User: The target is a resolvase/invertase-type recombinase catalytic domain-containing protein: MKIQKPPETLHAPRLKAIDRFQVVVYLAKTDSRFPELEMRSCEQYAHAFNWGVSLTVVDDDFETPPERRSNLQVALQRVKDQRAGAILIASKAAISPIDGEYEEFARQVEKAGGFLQVTRR
The starting design is a 72-residue minibinder: SNDLYFYYDDRGEPHLLTEEQSDEYRALLREVAGLGREVRRTGDPEGEAALKEAADAYNARIQEIRDEANRQ

This is the structural model for those sequences.
């Protein structure tokens, strides 16, 4: 049995360190090789904007729909928790080749208060 | 928001933001996020320039807050 602190009104403040704008880099392995060029594109983009990369996550089962990809959902949770303001991806294909799935994920990031940024144009 | 914001000074000591600074911080975050959403929606290169300016202003203001504290 875990001993819990008494609730302080159920809404005790959370302490958050301010820092330069923080992003999550998300990568999808579409073959057996690590997506090195995609990672570099995201890192160069963050560097150009002077953004901090607080987390880089990789999924290697991208055939799974976005809502069931565990590492993509970790990235989204970081935005929901206000620990990152954006998710960087090299291309839309990292999320899905299906426009509806891409747009739905982008909408979820926006609903969480952040944005989804594609670094390769 | 229930969140309290803080920063570390050059000596590693934590300092809470004032309510005014916290309001300002949240407004800067909203500005960057809003412009980021516009860049995704439009794909407009001019939008990306505006996003860069907002990102720079955000980072600069964070640094100014830290600099003010270090003068005390």
């Amino acid at each position: 049995m875990k001993i819990q602190k008494p609730p302080e009104t159920l809404h005790a403040p959370r302490l958050k360190a301010i820092d330069r704008f923080q992003v999550v880099v998300y990568l999808a392995k579409t073959d057996s090789r690590f997506p090195e060029l995609e990672m570099r594109s995201c890192e160069q983009y963050a560097h150009a904007f002077n953004w901090g990369v607080s987390l880089t996550v990789v999924d290697d089962d991208f055939e799974t729909p976005p809502e069931r990809r565990s590492n993509l959902q970790v990235a989204l949770q970081r935005v929901k928790d206000q620990r990152a303001g954006a998710i960087l991806i090299a291309s839309k294909a990292a999320i899905s080749p299906i426009d509806g799935e891409y747009e739905e994920f982008a909408r979820q990031v926006e609903k969480a208060g952040g944005f989804l940024q594609v670094t390769r144009r | 928001s229930n969140d309290l914001y803080f920063y570390y000074d050059d000596r590693g000591e934590p300092h809470l933001l004032t309510e005014e600074q916290s309001d300002e911080y949240r407004a800067l975050l909203r500005e960057v996020a809003g412009l980021g959403r516009e860049v995704r929606r439009t794909g407009d290169p001019e939008g990306e320039a505006a996003l860069k300016e907002a990102a720079d202003a955000y980072n600069a203001r964070i640094q100014e807050i830290r600099d003010e504290a270090n003068r005390q």
Where do they meet?

Advisor: The binder's first strand pairs with target residues R14 to I18, while two helices cover the target's F21, F49, W51 and F115 and reach its acidic E103 and E110. All structures and outcomes here are computed predictions, with no laboratory measurement.

User: The first mutant combines Y5N and R40K. Binder Y5 lies against target K16 and I18, and binder R40 forms salt bridges with E103 and E110. Does binding improve?

Advisor: No, predicted binding declines sharply. N5 keeps only I18, and K40 makes neither salt bridge. Lysine may be unable to span both acids, though either substitution could contribute. The start remains the baseline.

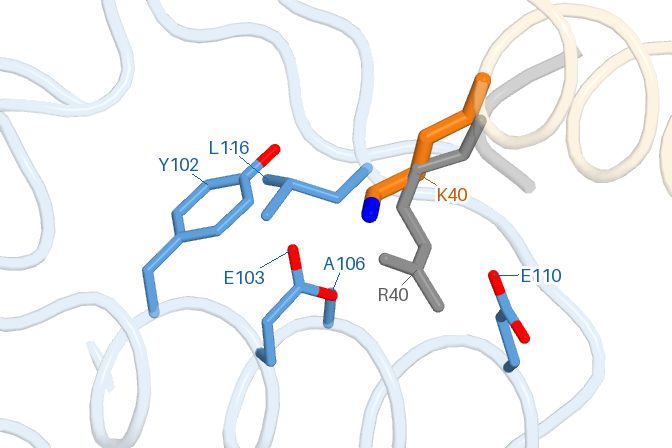
R40K near target Y102, E103, A106, E110 and L116, with the old side chain gray, the new one orange and target residues blue. Here and below, any dashes link polar atoms that lie close in one sampled model; the text follows the consensus of the predictions, so the two can differ.

User: G36, in the binder's first helix, grazes target F115 and Q117. Is G36A enhancing, neutral or detrimental?

Advisor: Detrimental, in the prediction. A36 meets F115, but binder R40 loses target L116 and binder L51 loses target W51. The added methyl may disturb a close fit.

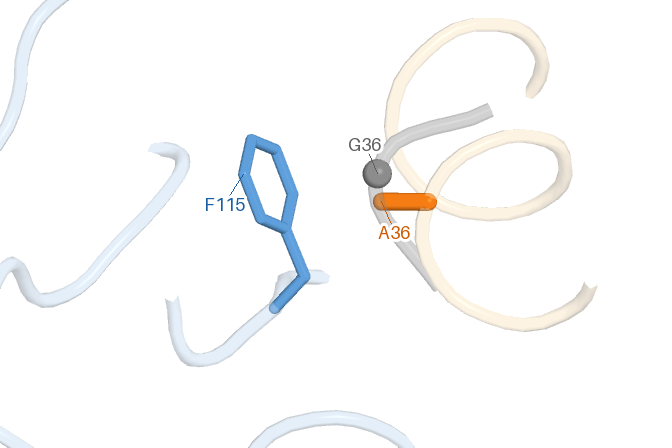
G36A beside target F115.

User: Binder R37 touches target E110, and L51, in the second helix, sits among target F49, W51 and F115. Is binding better or worse after R37Y with L51K?

Advisor: Far worse, as modelled. Y37 still touches E110, while K51 loses W51 and hydrogen-bonds to target Y45 and Q117. Burying a charge among aromatic rings is a plausible cost, although its effect is not isolated.

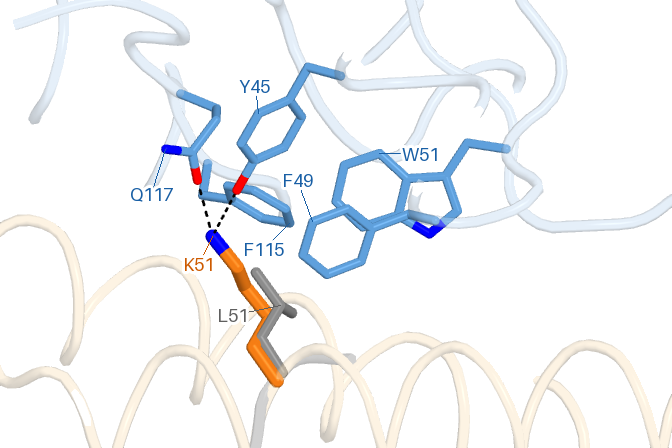
L51K among target Y45, F49, W51, F115 and Q117.

User: Might R37Q alone, at that same contact with E110, bind more poorly?

Advisor: No, it is expected to bind better and becomes the baseline. Q37 keeps E110 and adds a hydrogen bond to the target's G114 backbone, though binder R40 loses L116. The benefit may come from that bond or simply from removing arginine.

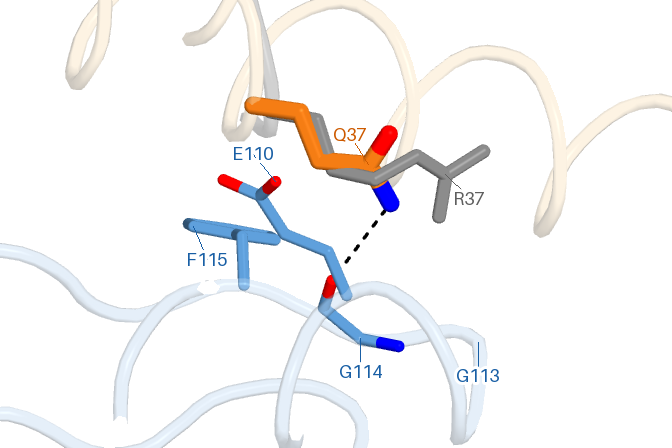
R37Q near target E110, G113, G114 and F115.

User: On the binder's strand, D3 forms a salt bridge with target K16. How does affinity change with D3L plus Q37Y, which replaces the glutamine bonded to G114?

Advisor: Predicted affinity falls steeply. Both polar links disappear, L3 rests on target R14, Y37 stays against E110, and binder L51 loses F115. These contacts do not settle which substitution is responsible.

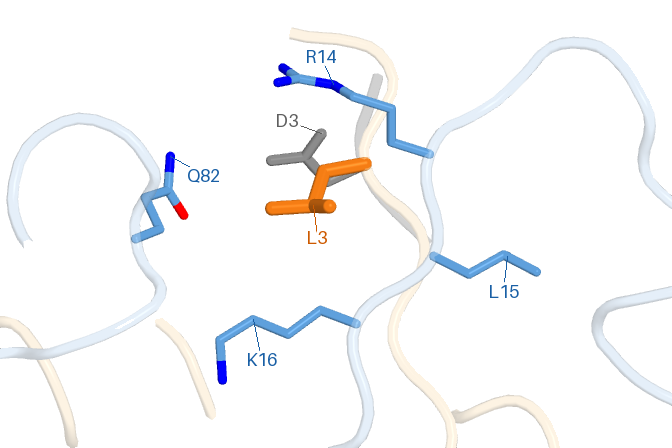
D3L near target R14, L15, K16 and Q82.

User: L29, in the binder's first helix, leans on target F21. Does L29F improve on the baseline?

Advisor: No, predicted binding is on a par, so L29 stays. F29 keeps F21 and reaches target G85, perhaps offsetting losses elsewhere, such as binder V32's contact with F115.

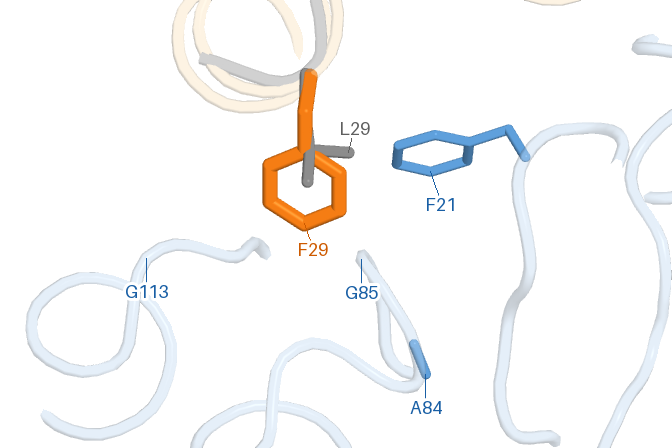
L29F near target F21, A84, G85 and G113.

User: H15, on the binder's second strand, only brushes target M1. How would you classify H15N?

Advisor: Neutral by prediction, and it is not kept. N15 has equally little contact with M1, suggesting a peripheral position.

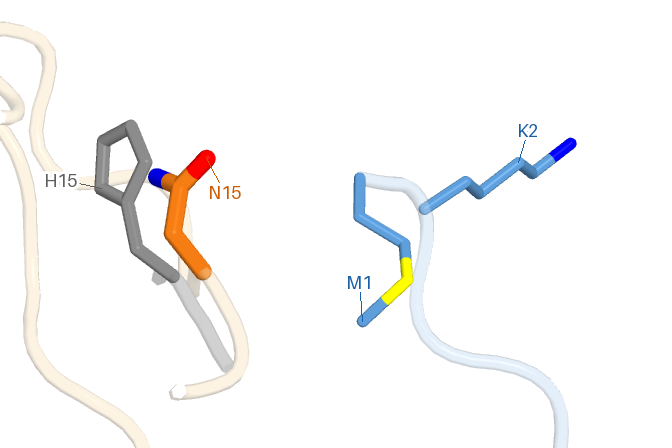
H15N near target M1 and K2.

User: Binder Y7 touches target I18 from the strand, and A55 touches target W51 from the second helix. Is binding better or worse with Y7V and A55S?

Advisor: Better, the prediction says, and both join R37Q in the baseline. The smaller V7 still reaches I18, while S55 hydrogen-bonds to W51. Valine suits strands and a hydroxyl can partner tryptophan's ring NH, so either could help.

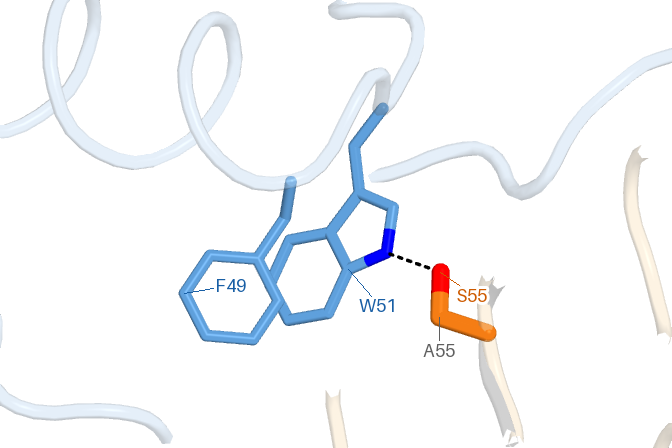
A55S beside target F49 and W51.

User: Binder Y5 contacts target K16 and I18, and Q37 contacts target E110 and G114. Might Y5I with Q37I bind more poorly?

Advisor: No, similar binding is expected, and the baseline stands. I5 keeps I18 and I37 keeps E110. The G114 bond and binder D3's salt bridge to K16 vanish, while binder Y25 gains K16, so neither polar link seems indispensable.

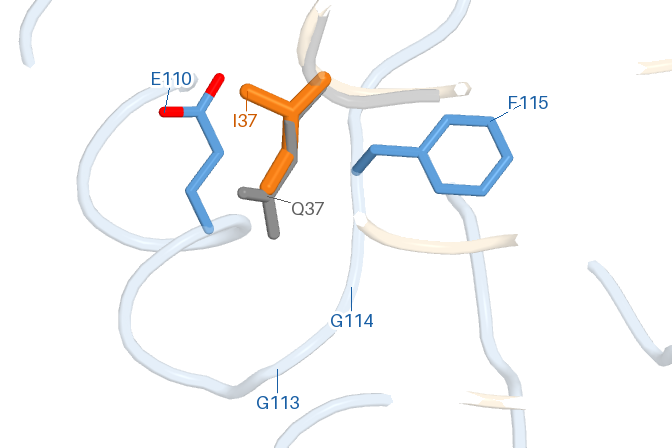
Q37I near target E110, G113, G114 and F115.

User: In the binder's second helix, E48 hydrogen-bonds to target Y45 and pairs with R121. Binder Y58 bonds to the target's D19 backbone and lies against R20 and F21. What do E48W and Y58W do together?

Advisor: Predicted affinity falls. W58 preserves the tyrosine's contacts, whereas W48 lies against Y45 and F49 without the polar links. Binder L29 also loses F21, and S55 its bond to W51. Lost charge pairing or added bulk could be responsible.

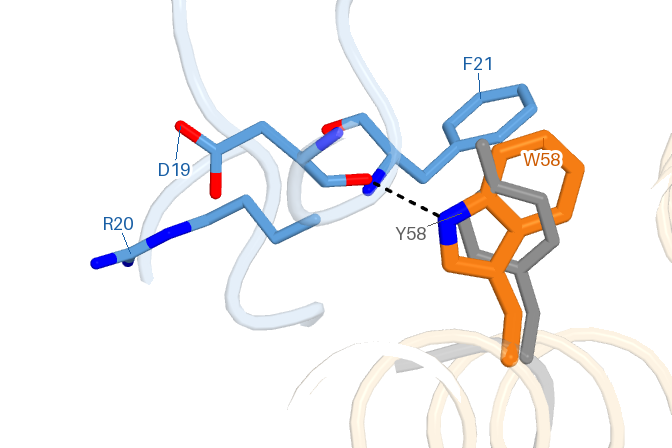
Y58W beside target D19, R20 and F21.

User: Binder L4 touches target P13 and L15 and makes backbone bonds with R14 and K16, while binder L29 touches F21. Does L4V with L29I improve binding?

Advisor: No, modelled binding is level, and neither is kept. All those contacts persist, as seems reasonable for swaps among branched hydrophobic residues.

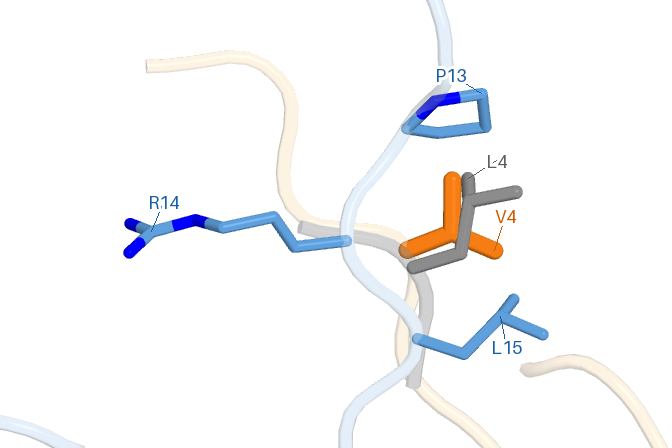
L4V beside target P13, R14 and L15.

User: Is L4R, at that same position against P13 and L15, enhancing, neutral or detrimental?

Advisor: Neutral, as computed, so L4 stays. R4 loses P13 but retains L15 and both backbone bonds, suggesting that strand pairing matters more here than the side chain.

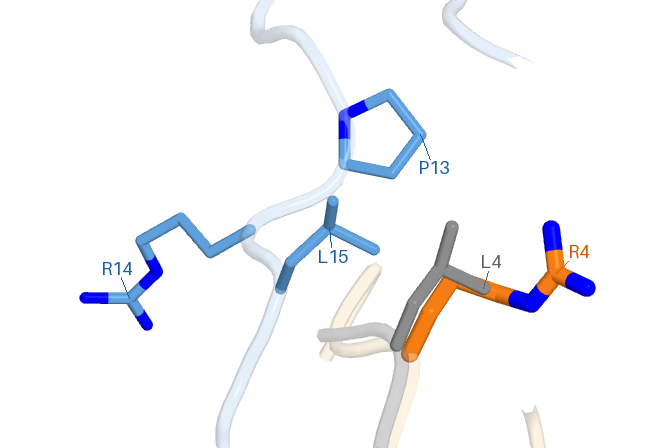
L4R beside target P13, R14 and L15.

User: On the binder's strand, F6 covers target L15, K16 and A17. In its second helix, N59 touches target R20 and bonds to the F21 and N50 backbones. Is F6D with N59E better or worse?

Advisor: Worse, according to the prediction. D6 keeps the strand pairing and bonds to A17's backbone, but packs only against L15, while E59 loses both hydrogen bonds. Reduced hydrophobic cover and the missing amide donor may both matter.

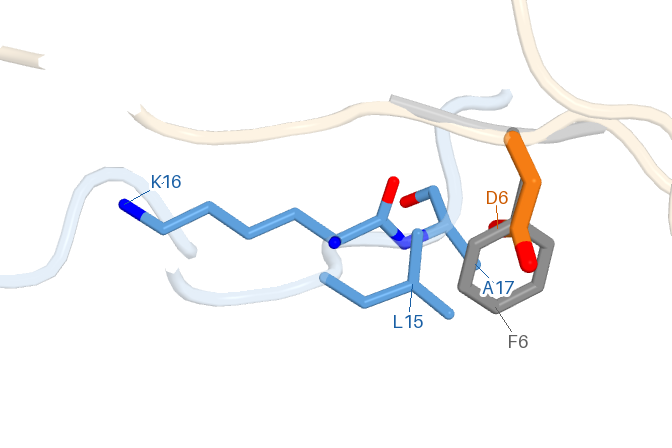
F6D beside target L15, K16 and A17.

User: In the binder's first helix, Y25 touches target I18, and Q37 meets target E110 and G114. Might Y25V with Q37P weaken binding?

Advisor: No, predicted binding is similar, leaving the baseline unchanged. V25 keeps I18, and P37 touches E110 and F115 without the G114 bond. New hydrogen bonds from binder R40 to target Y102 and R121 may compensate.

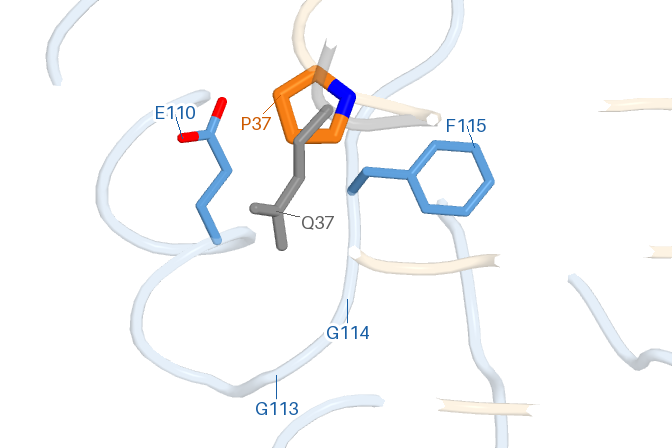
Q37P near target E110, G113, G114 and F115.

User: How does affinity respond to Y58L, replacing the binder tyrosine that meets target D19, R20 and F21?

Advisor: Predicted affinity holds steady, and Y58 stays. L58 retains only F21, which suggests that the tyrosine's other contacts are dispensable.

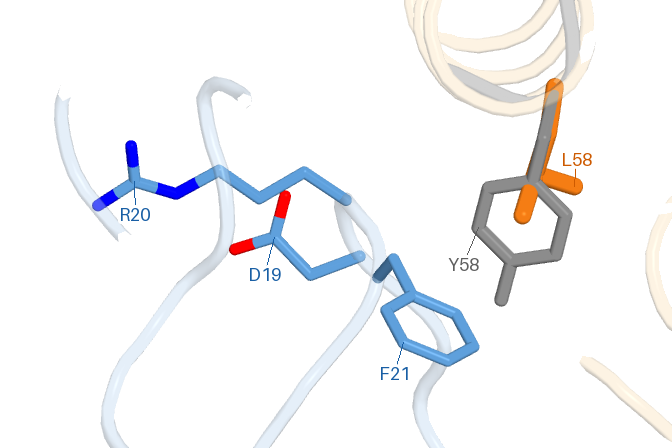
Y58L beside target D19, R20 and F21.

User: Binder A33, in the first helix, skims target G113 and F115, and Q37 contacts target E110 and G114. Does A33V with Q37Y improve binding?

Advisor: No, predicted binding matches the baseline. V33 nestles against G114 and F115, and Y37 touches E110 and F115 and bonds to E110's backbone. Binder L51 loses F115, possibly cancelling those gains.

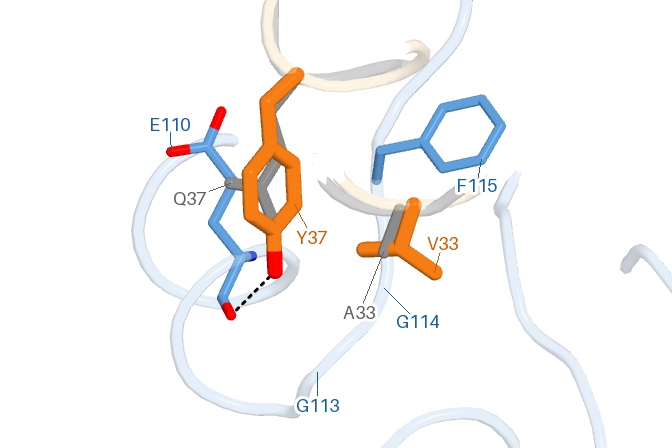
Q37Y and A33V near target E110, G113, G114 and F115.

User: Which design is best overall?

Advisor: The one carrying Y7V, R37Q and A55S, with a confidently modelled interface and far better predicted binding than the start: SNDLYFVYDDRGEPHLLTEEQSDEYRALLREVAGLGQEVRRTGDPEGEAALKEASDAYNARIQEIRDEANRQ

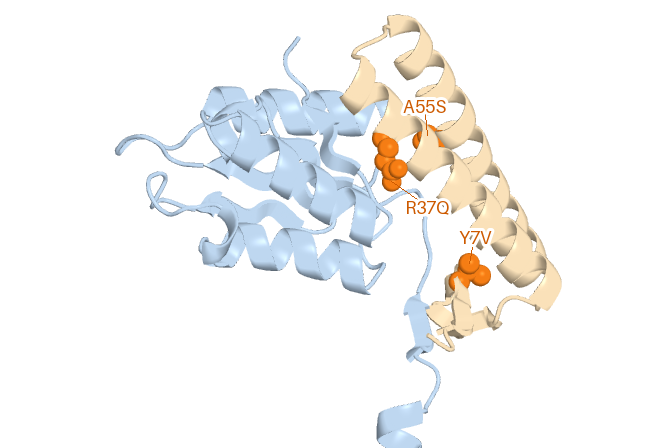
The final complex, with the target pale blue, the binder pale orange and the side chains from Y7V, R37Q and A55S as orange spheres.

User: What does this target want from a binder?

Advisor: The predictions favor a strand paired through binder positions 4 and 6, with hydrophobic side chains at 5 to 7 covering target L15 to I18. On the binder's helices, they favor glycine at 36, glutamine over arginine at 37, and, on evidence from paired substitutions, arginine at 40 facing the target's acids, glutamate at 48, leucine at 51 among its aromatics, serine at 55 and asparagine at 59.

Binder positions 4, 15, 29 and 58 tolerate some variety. Avoid enlarging G36, and be wary of charge at 6, 51 or 59, lysine at 40, tryptophans at both 48 and 58, and D3L combined with Q37Y.